Nanobody side-chain requirements at a helical site on a DksA/TraR protein

A helical surface that mixes charged, polar and greasy side chains poses a chemical problem: a binder must cover the hydrocarbon without leaving buried polar groups short of partners. Here the surface belongs to a zinc finger DksA/TraR C4-type domain-containing protein from Gammaproteobacteria, and the binder is a 114-residue nanobody. All structures and binding effects are computational estimates that experiments would have to confirm.

Target sequence: MSVTGMHEKDRLQLIALVEQRISELQKILSDSHPIAEKKQSQAGDAAANLDLTINAPVGEKILSEHKIELSQLTKNIAWLKTDEAGVCIRCGCDIPTGRLKAVLTTRQCVACASSND

Starting nanobody: QVQLQESGGGLVQAGGSLRLSCAASGSKGPIIYMGWYRQAPGKQREFVAISVSDDPALAGSVKGRFTISRDNAKNTVYLQMNSLEPEDTAVYYCNVMADFKTYWGQGTQVTVSA

Here is the predicted structure of the unmutated complex.
Amino acid sequence: MSVTGMHEKDRLQLIALVEQRISELQKILSDSHPIAEKKQSQAGDAAANLDLTINAPVGEKILSEHKIELSQLTKNIAWLKTDEAGVCIRCGCDIPTGRLKAVLTTRQCVACASSND
Amino acid sequence: QVQLQESGGGLVQAGGSLRLSCAASGSKGPIIYMGWYRQAPGKQREFVAISVSDDPALAGSVKGRFTISRDNAKNTVYLQMNSLEPEDTAVYYCNVMADFKTYWGQGTQVTVSA
Repeated sequence: MSVTGMHEKDRLQLIALVEQRISELQKILSDSHPIAEKKQSQAGDAAANLDLTINAPVGEKILSEHKIELSQLTKNIAWLKTDEAGVCIRCGCDIPTGRLKAVLTTRQCVACASSND
Repeated sequence: QVQLQESGGGLVQAGGSLRLSCAASGSKGPIIYMGWYRQAPGKQREFVAISVSDDPALAGSVKGRFTISRDNAKNTVYLQMNSLEPEDTAVYYCNVMADFKTYWGQGTQVTVSA
């Protein structure tokens, strides 16, 4: 599979997919914040604050994971717009387009991504 | 709604320099990226440069000649264009992603004469 000089159609499709996911994440993060902020702003006693404390690590982890994904996708947009699109940032090999579409957050081939875990 | 104000275009002789500016206003949340595209007559719009969290990335054709920078306090992105060539003649468009959307400026003409 050659992705030397990634086909322009595939590059544009990837950019569109990444931007669509970025917009979805922004909406998720915006909708999740009003619920959390409402509970915090309405919490005037220890019981309400304790409930927020008990459940906060799960809600914060989910929001943190979405923020990390957003950051990764934002870096991928820049990468996809350059002539380095689709080239593994670690080893320089061409990443198959199918992998790029399946894992929108990646800038590494399977081999390099597995060695980092 | 995000509003984009572009400036800095014009006519310049080959080898000259121009600096483009794009100020974004009206954003309710963080600006995801700011950048520049260009479109020459009869050609498709093409990527020039983007700034993501103050990290620049540029098209290969302008690397070494153009520089992108961003003033986050003013929500303004700059494109410094040096060693301009007639092939750089195009309408340059500011492109910003913010508030769940991408926005485009109205464009500023850059004309490089031989």

Numbering is sequential along each chain rather than following an antibody scheme, and every replacement is in the binder. The site spans two helical stretches of the target, around E19 to Q26 and L70 to K81, plus the adjoining loop at T82.

At the start, binder Y33 in CDR1 hydrogen-bonds to target E19 and rests against target I77, while neighbouring I32 meets target Q26 and T74. In the framework, Y37 hydrogen-bonds to target K81 and F47 lies against target K81 and T82. In CDR2, I50 covers target A78 and K81, and V52 covers target T74.

The variant N95Q+M97F+F100G, all in CDR3, is expected to be a stronger binder than the start. N95 only grazes target K81, whereas glutamine, one methylene longer, reaches it with a hydrogen bond. F97 keeps methionine's contacts with target E19 and I22, using a flatter, stiffer side chain. G100 gives up backbone hydrogen bonds to target S23 and Q26 and packing against Q26 and K27, while binder Y33 gains contact with target K81. No single replacement can be credited, and all three carry forward as the running best.

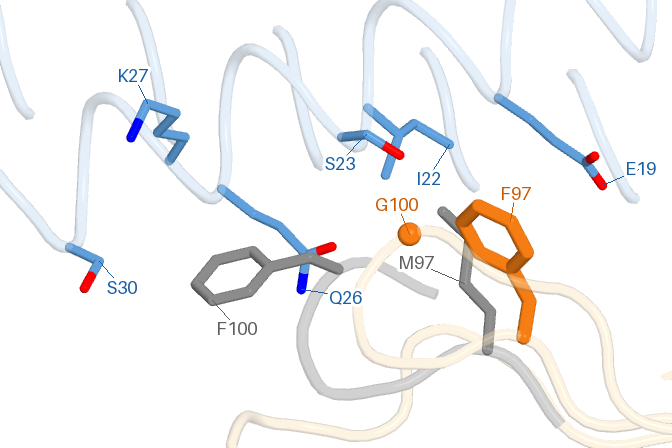
M97F and F100G near target E19, I22, S23, Q26 and K27, with old side chains gray, new ones orange and target residues blue. Each close-up shows one of several predicted models, with close polar atoms joined by dashes; the description keeps to bonds found in a majority of the models.

With P30R+Y33D+L58I, the modelled interface deteriorates sharply. No reliable binding mode emerges. P30 in CDR1 and L58 in CDR2 only brush target Q26 and T82, so Y33D is the likeliest cause: it removes a ring that covers target I77 and K81 and puts a negative charge near target E19.

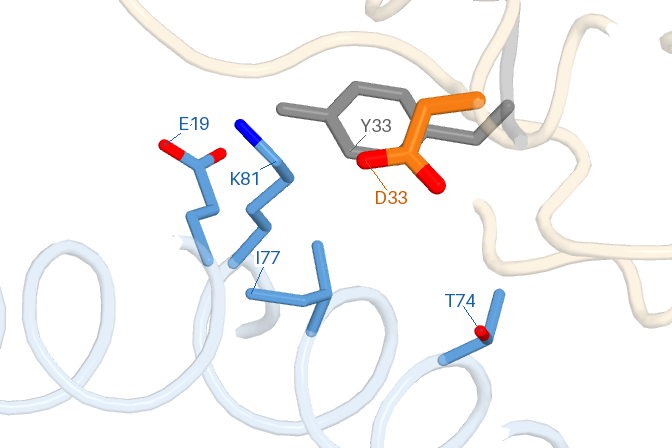
Y33D, overlaid on the earlier pose, with target E19, T74, I77 and K81.

V52I scores below the running best. The CDR2 side chain still lies against target T74, but its extra carbon finds no new partner, and binder F47 loses target T82. A small shift of the whole binder could explain this.

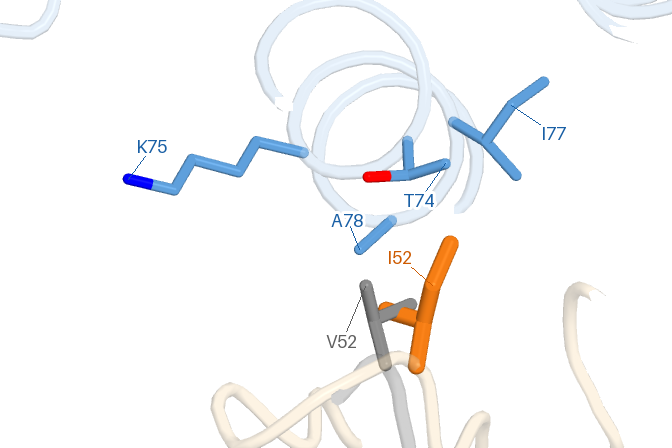
V52I beside target T74, K75, I77 and A78.

P30G+V52I+Q95N is expected to be a much weaker binder. G30 gains a backbone hydrogen bond to target Q26, and I52 extends to target A78, but the shorter N95 loses the hydrogen bond to target K81. That loss plausibly outweighs both gains, although Q95N is not tested alone.

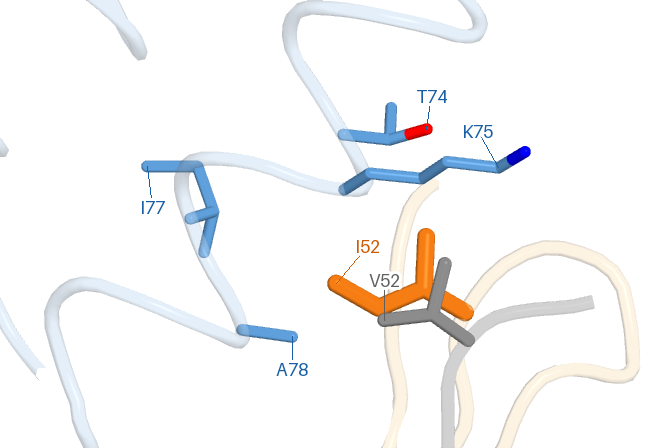
V52I within the combined variant, with target T74, K75, I77 and A78.

L58P+F97I+G100Y is predicted to be very harmful. The model cannot place the binder with confidence. A branched chain replaces the ring against target E19 and I22, proline constrains the CDR2 backbone, and tyrosine adds bulk near target S23 and Q26. Their effects cannot be separated.

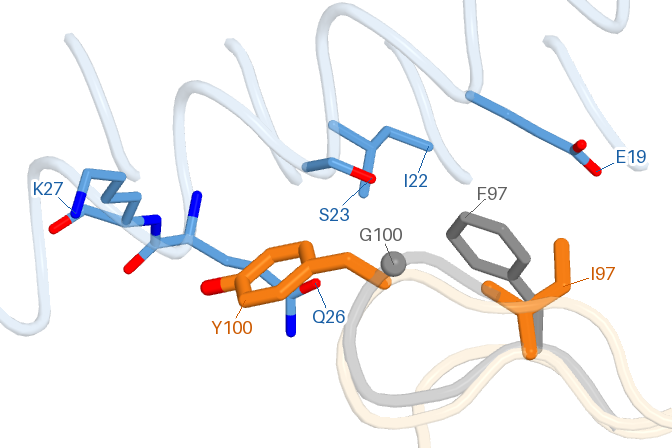
G100Y and F97I, overlaid on the earlier pose, with target E19, I22, S23 and Q26.

I32F+D99Y+G100A scores far below the running best. Its placement is uncertain. I32 had fitted against target I22 and Q26, where a ring may be too large. The two CDR3 replacements also enlarge residues that had only skimmed target Q26, so crowding there is another possibility.

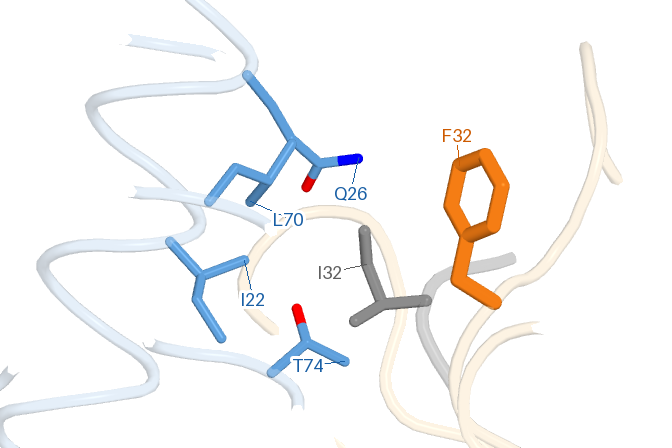
I32F, overlaid on the earlier pose, with target I22, Q26, L70 and T74.

P30G is predicted to be harmless, with no clear benefit. Unlike proline, glycine has a backbone NH and can bend freely, and a backbone hydrogen bond to target Q26 appears. Greater loop flexibility may offset that bond. The running best keeps P30.

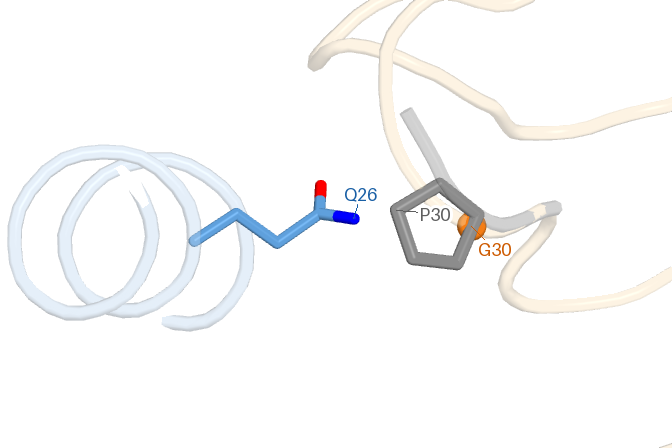
P30G next to target Q26.

For Y33I+F97L+G100F, the modelled interaction gets much weaker. No dependable pose remains. Two interface rings become aliphatic chains, and position 33 loses the hydroxyl suited to bonding with target E19. Phenylalanine at 100 was accommodated in the starting design, so its bulk alone is an unconvincing explanation.

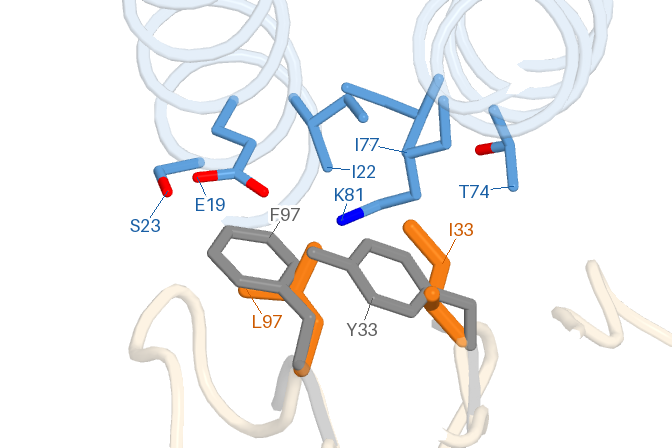
Y33I and F97L, overlaid on the earlier pose, with target E19, I22, I77 and K81.

D55G leaves the modelled interaction about as strong as before. This CDR2 residue loses its faint contact with target K75, but binder D54 now rests against that lysine. Binder V52 gains target A78 while F47 loses target T82. The exchanges appear to balance, and the replacement is not kept.

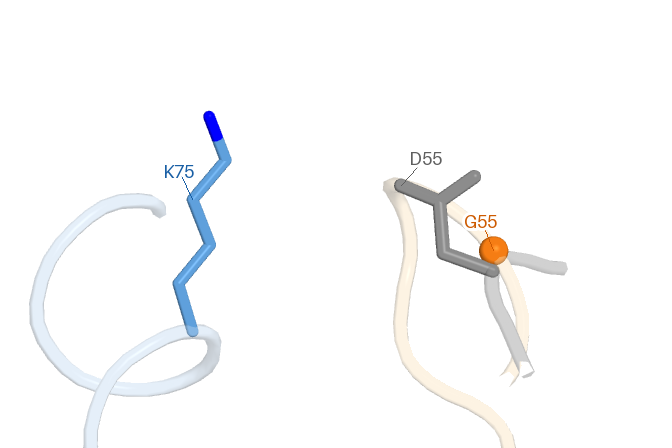
D55G near target K75.

D55H+L58F+F97I is expected to be a far weaker binder. The model finds no convincing arrangement. D55 and L58 had been marginal contacts of target K75 and T82, which makes the loss of the F97 ring from target E19 and I22 the main suspect.

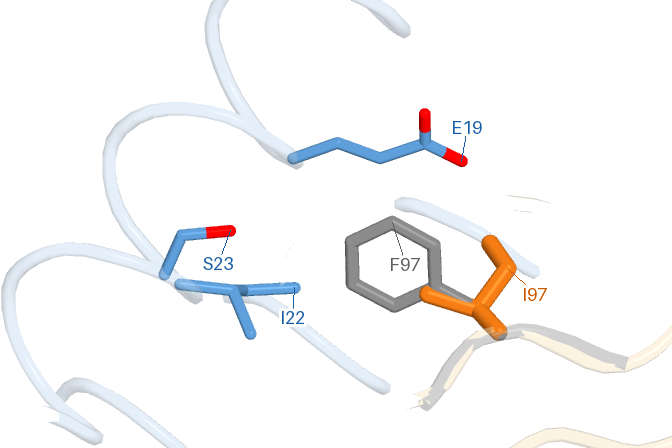
F97I, overlaid on the earlier pose, with target E19, I22 and S23.

F97L is predicted to be severely harmful. This one replacement is enough to leave the pose unresolved. Leucine is also hydrophobic, so the patch at target E19 and I22 seems to require a particular reach or shape. The starting methionine, long and flexible, did support a pose, and loss of that reach could also account for the isoleucine variants.

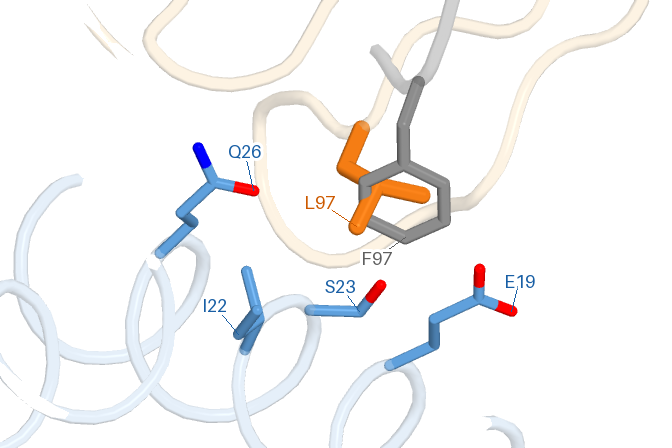
F97L with target E19, I22, S23 and Q26.

With P30E+Y33F+F97I, the modelled interface deteriorates greatly. The binder has no well-defined position. F33 keeps a ring but lacks the hydroxyl for target E19, and E30 adds charge near target Q26. Because F97 is also replaced, the value of that hydroxyl remains unknown.

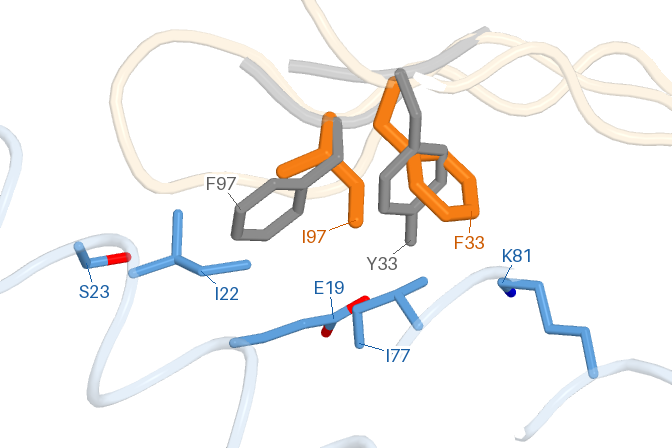
Y33F and F97I, overlaid on the earlier pose, with target E19, I22, I77 and K81.

Q95F scores far below the running best. No trustworthy pose is obtained. Phenylalanine cannot accept the hydrogen bond that glutamine takes from target K81, and its ring may crowd a lysine already surrounded by binder Y33, Y37, F47 and I50.

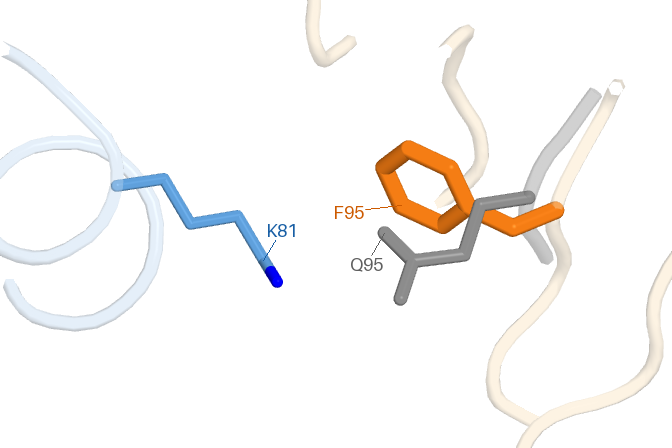
Q95F beside target K81.

With P30G+S53P+D99N, the modelled interface improves. G30 again forms its backbone hydrogen bond to target Q26, and N99, now uncharged, stays in light contact with that residue. In CDR2, S53 had no stable partner, whereas P53 brushes target T74 and K75, and binder V52 gains target A78. Since P30G alone was neutral, the benefit probably involves the other replacements, perhaps through proline stiffening the loop. This variant becomes the running best.

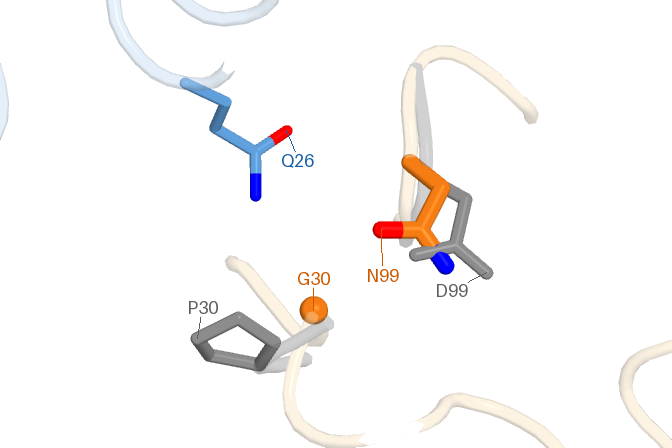
P30G and D99N near target Q26.

On this background, V52I is expected to give a stronger binder. Isoleucine keeps valine's contacts with target T74 and A78 and adds K75, with no loss recorded elsewhere. The same replacement was unfavorable earlier, so its value depends on context; neighbouring P53 may position the extra carbon more usefully. It joins the running best.

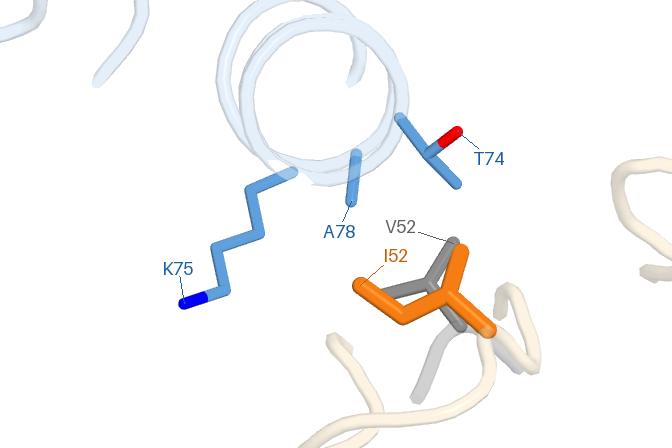
V52I against target T74, K75 and A78.

Y33R+I50Q+T102K is predicted to be highly harmful. The complex has no credible pose. R33 and K102, the latter at a CDR3 position that had grazed target E19, could in principle pair with that acid. However, R33 also brings positive charge toward target K81, and Q50 puts a polar amide on target A78. Lost hydrophobic packing is a reasonable explanation.

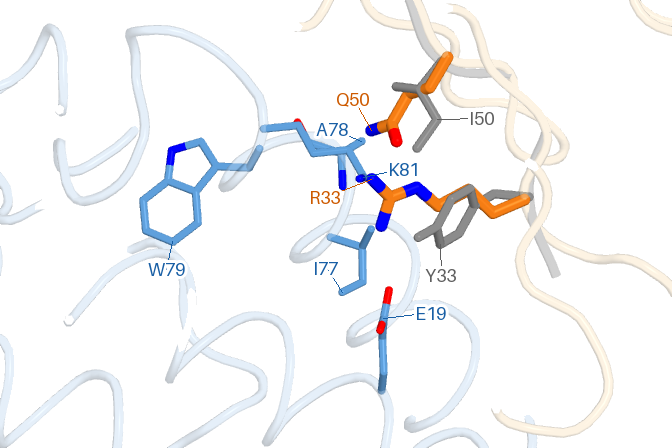
Y33R and I50Q, overlaid on the earlier pose, with target E19, I77, A78 and K81.

For I32F+F97M+G100S, the modelled interaction gets far weaker. The binding mode is again indeterminate. I32 had nestled among target I22, Q26 and T74, and F97 against target E19, while S100 adds a side chain near target S23 and Q26. Methionine was workable in the starting design, which casts suspicion on I32F without isolating it.

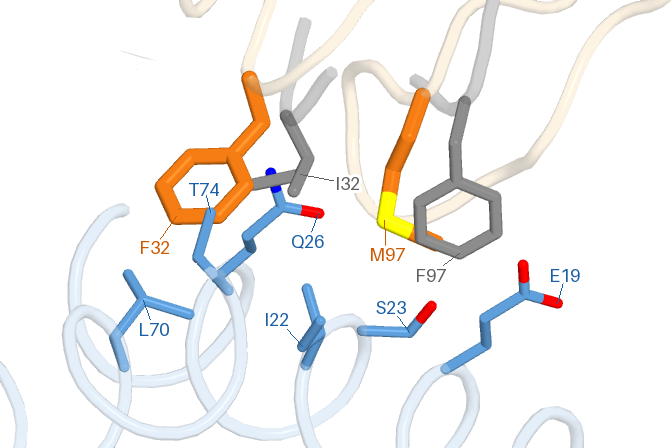
I32F and F97M with target E19, I22, S23, Q26, L70 and T74.

The best design overall carries P30G+V52I+S53P+N95Q+M97F+D99N+F100G. It is expected to be a much stronger binder than the start, and its interface is predicted with confidence.

Final nanobody: QVQLQESGGGLVQAGGSLRLSCAASGSKGGIIYMGWYRQAPGKQREFVAISIPDDPALAGSVKGRFTISRDNAKNTVYLQMNSLEPEDTAVYYCQVFANGKTYWGQGTQVTVSA

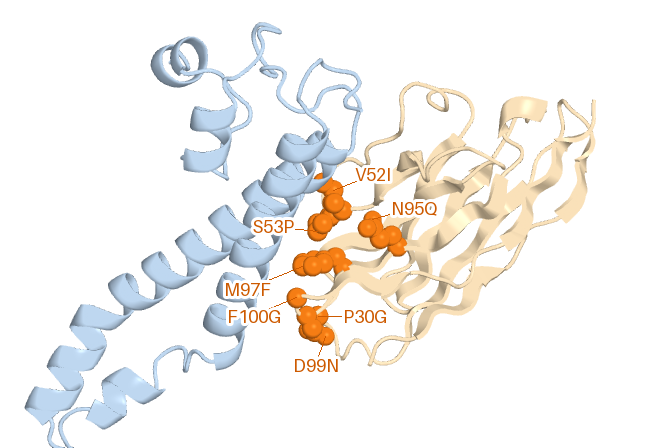
The final complex, with the target pale blue, the binder pale orange and side chains that differ from the start as orange spheres.

The predictions favor a binder that surrounds target K81, with hydrogen bonds from Y37 and Q95 and packing from Y33, F47 and I50. At target E19 they favor tyrosine at binder position 33 and phenylalanine at 97. Isoleucines at binder positions 32, 50 and 52 cover target I22, T74, K75 and A78, although I52 helps only in the background containing G30, P53 and N99. Binder G30 bonds to target Q26 and D54 rests against target K75 at the edges.

The clearest replacements to avoid are leucine at binder position 97 and phenylalanine at 95. On evidence from combined replacements only, the predictions also disfavor shortening Q95, replacing Y33, placing a ring at 32, making 50 polar, putting isoleucine at 97 or enlarging G100.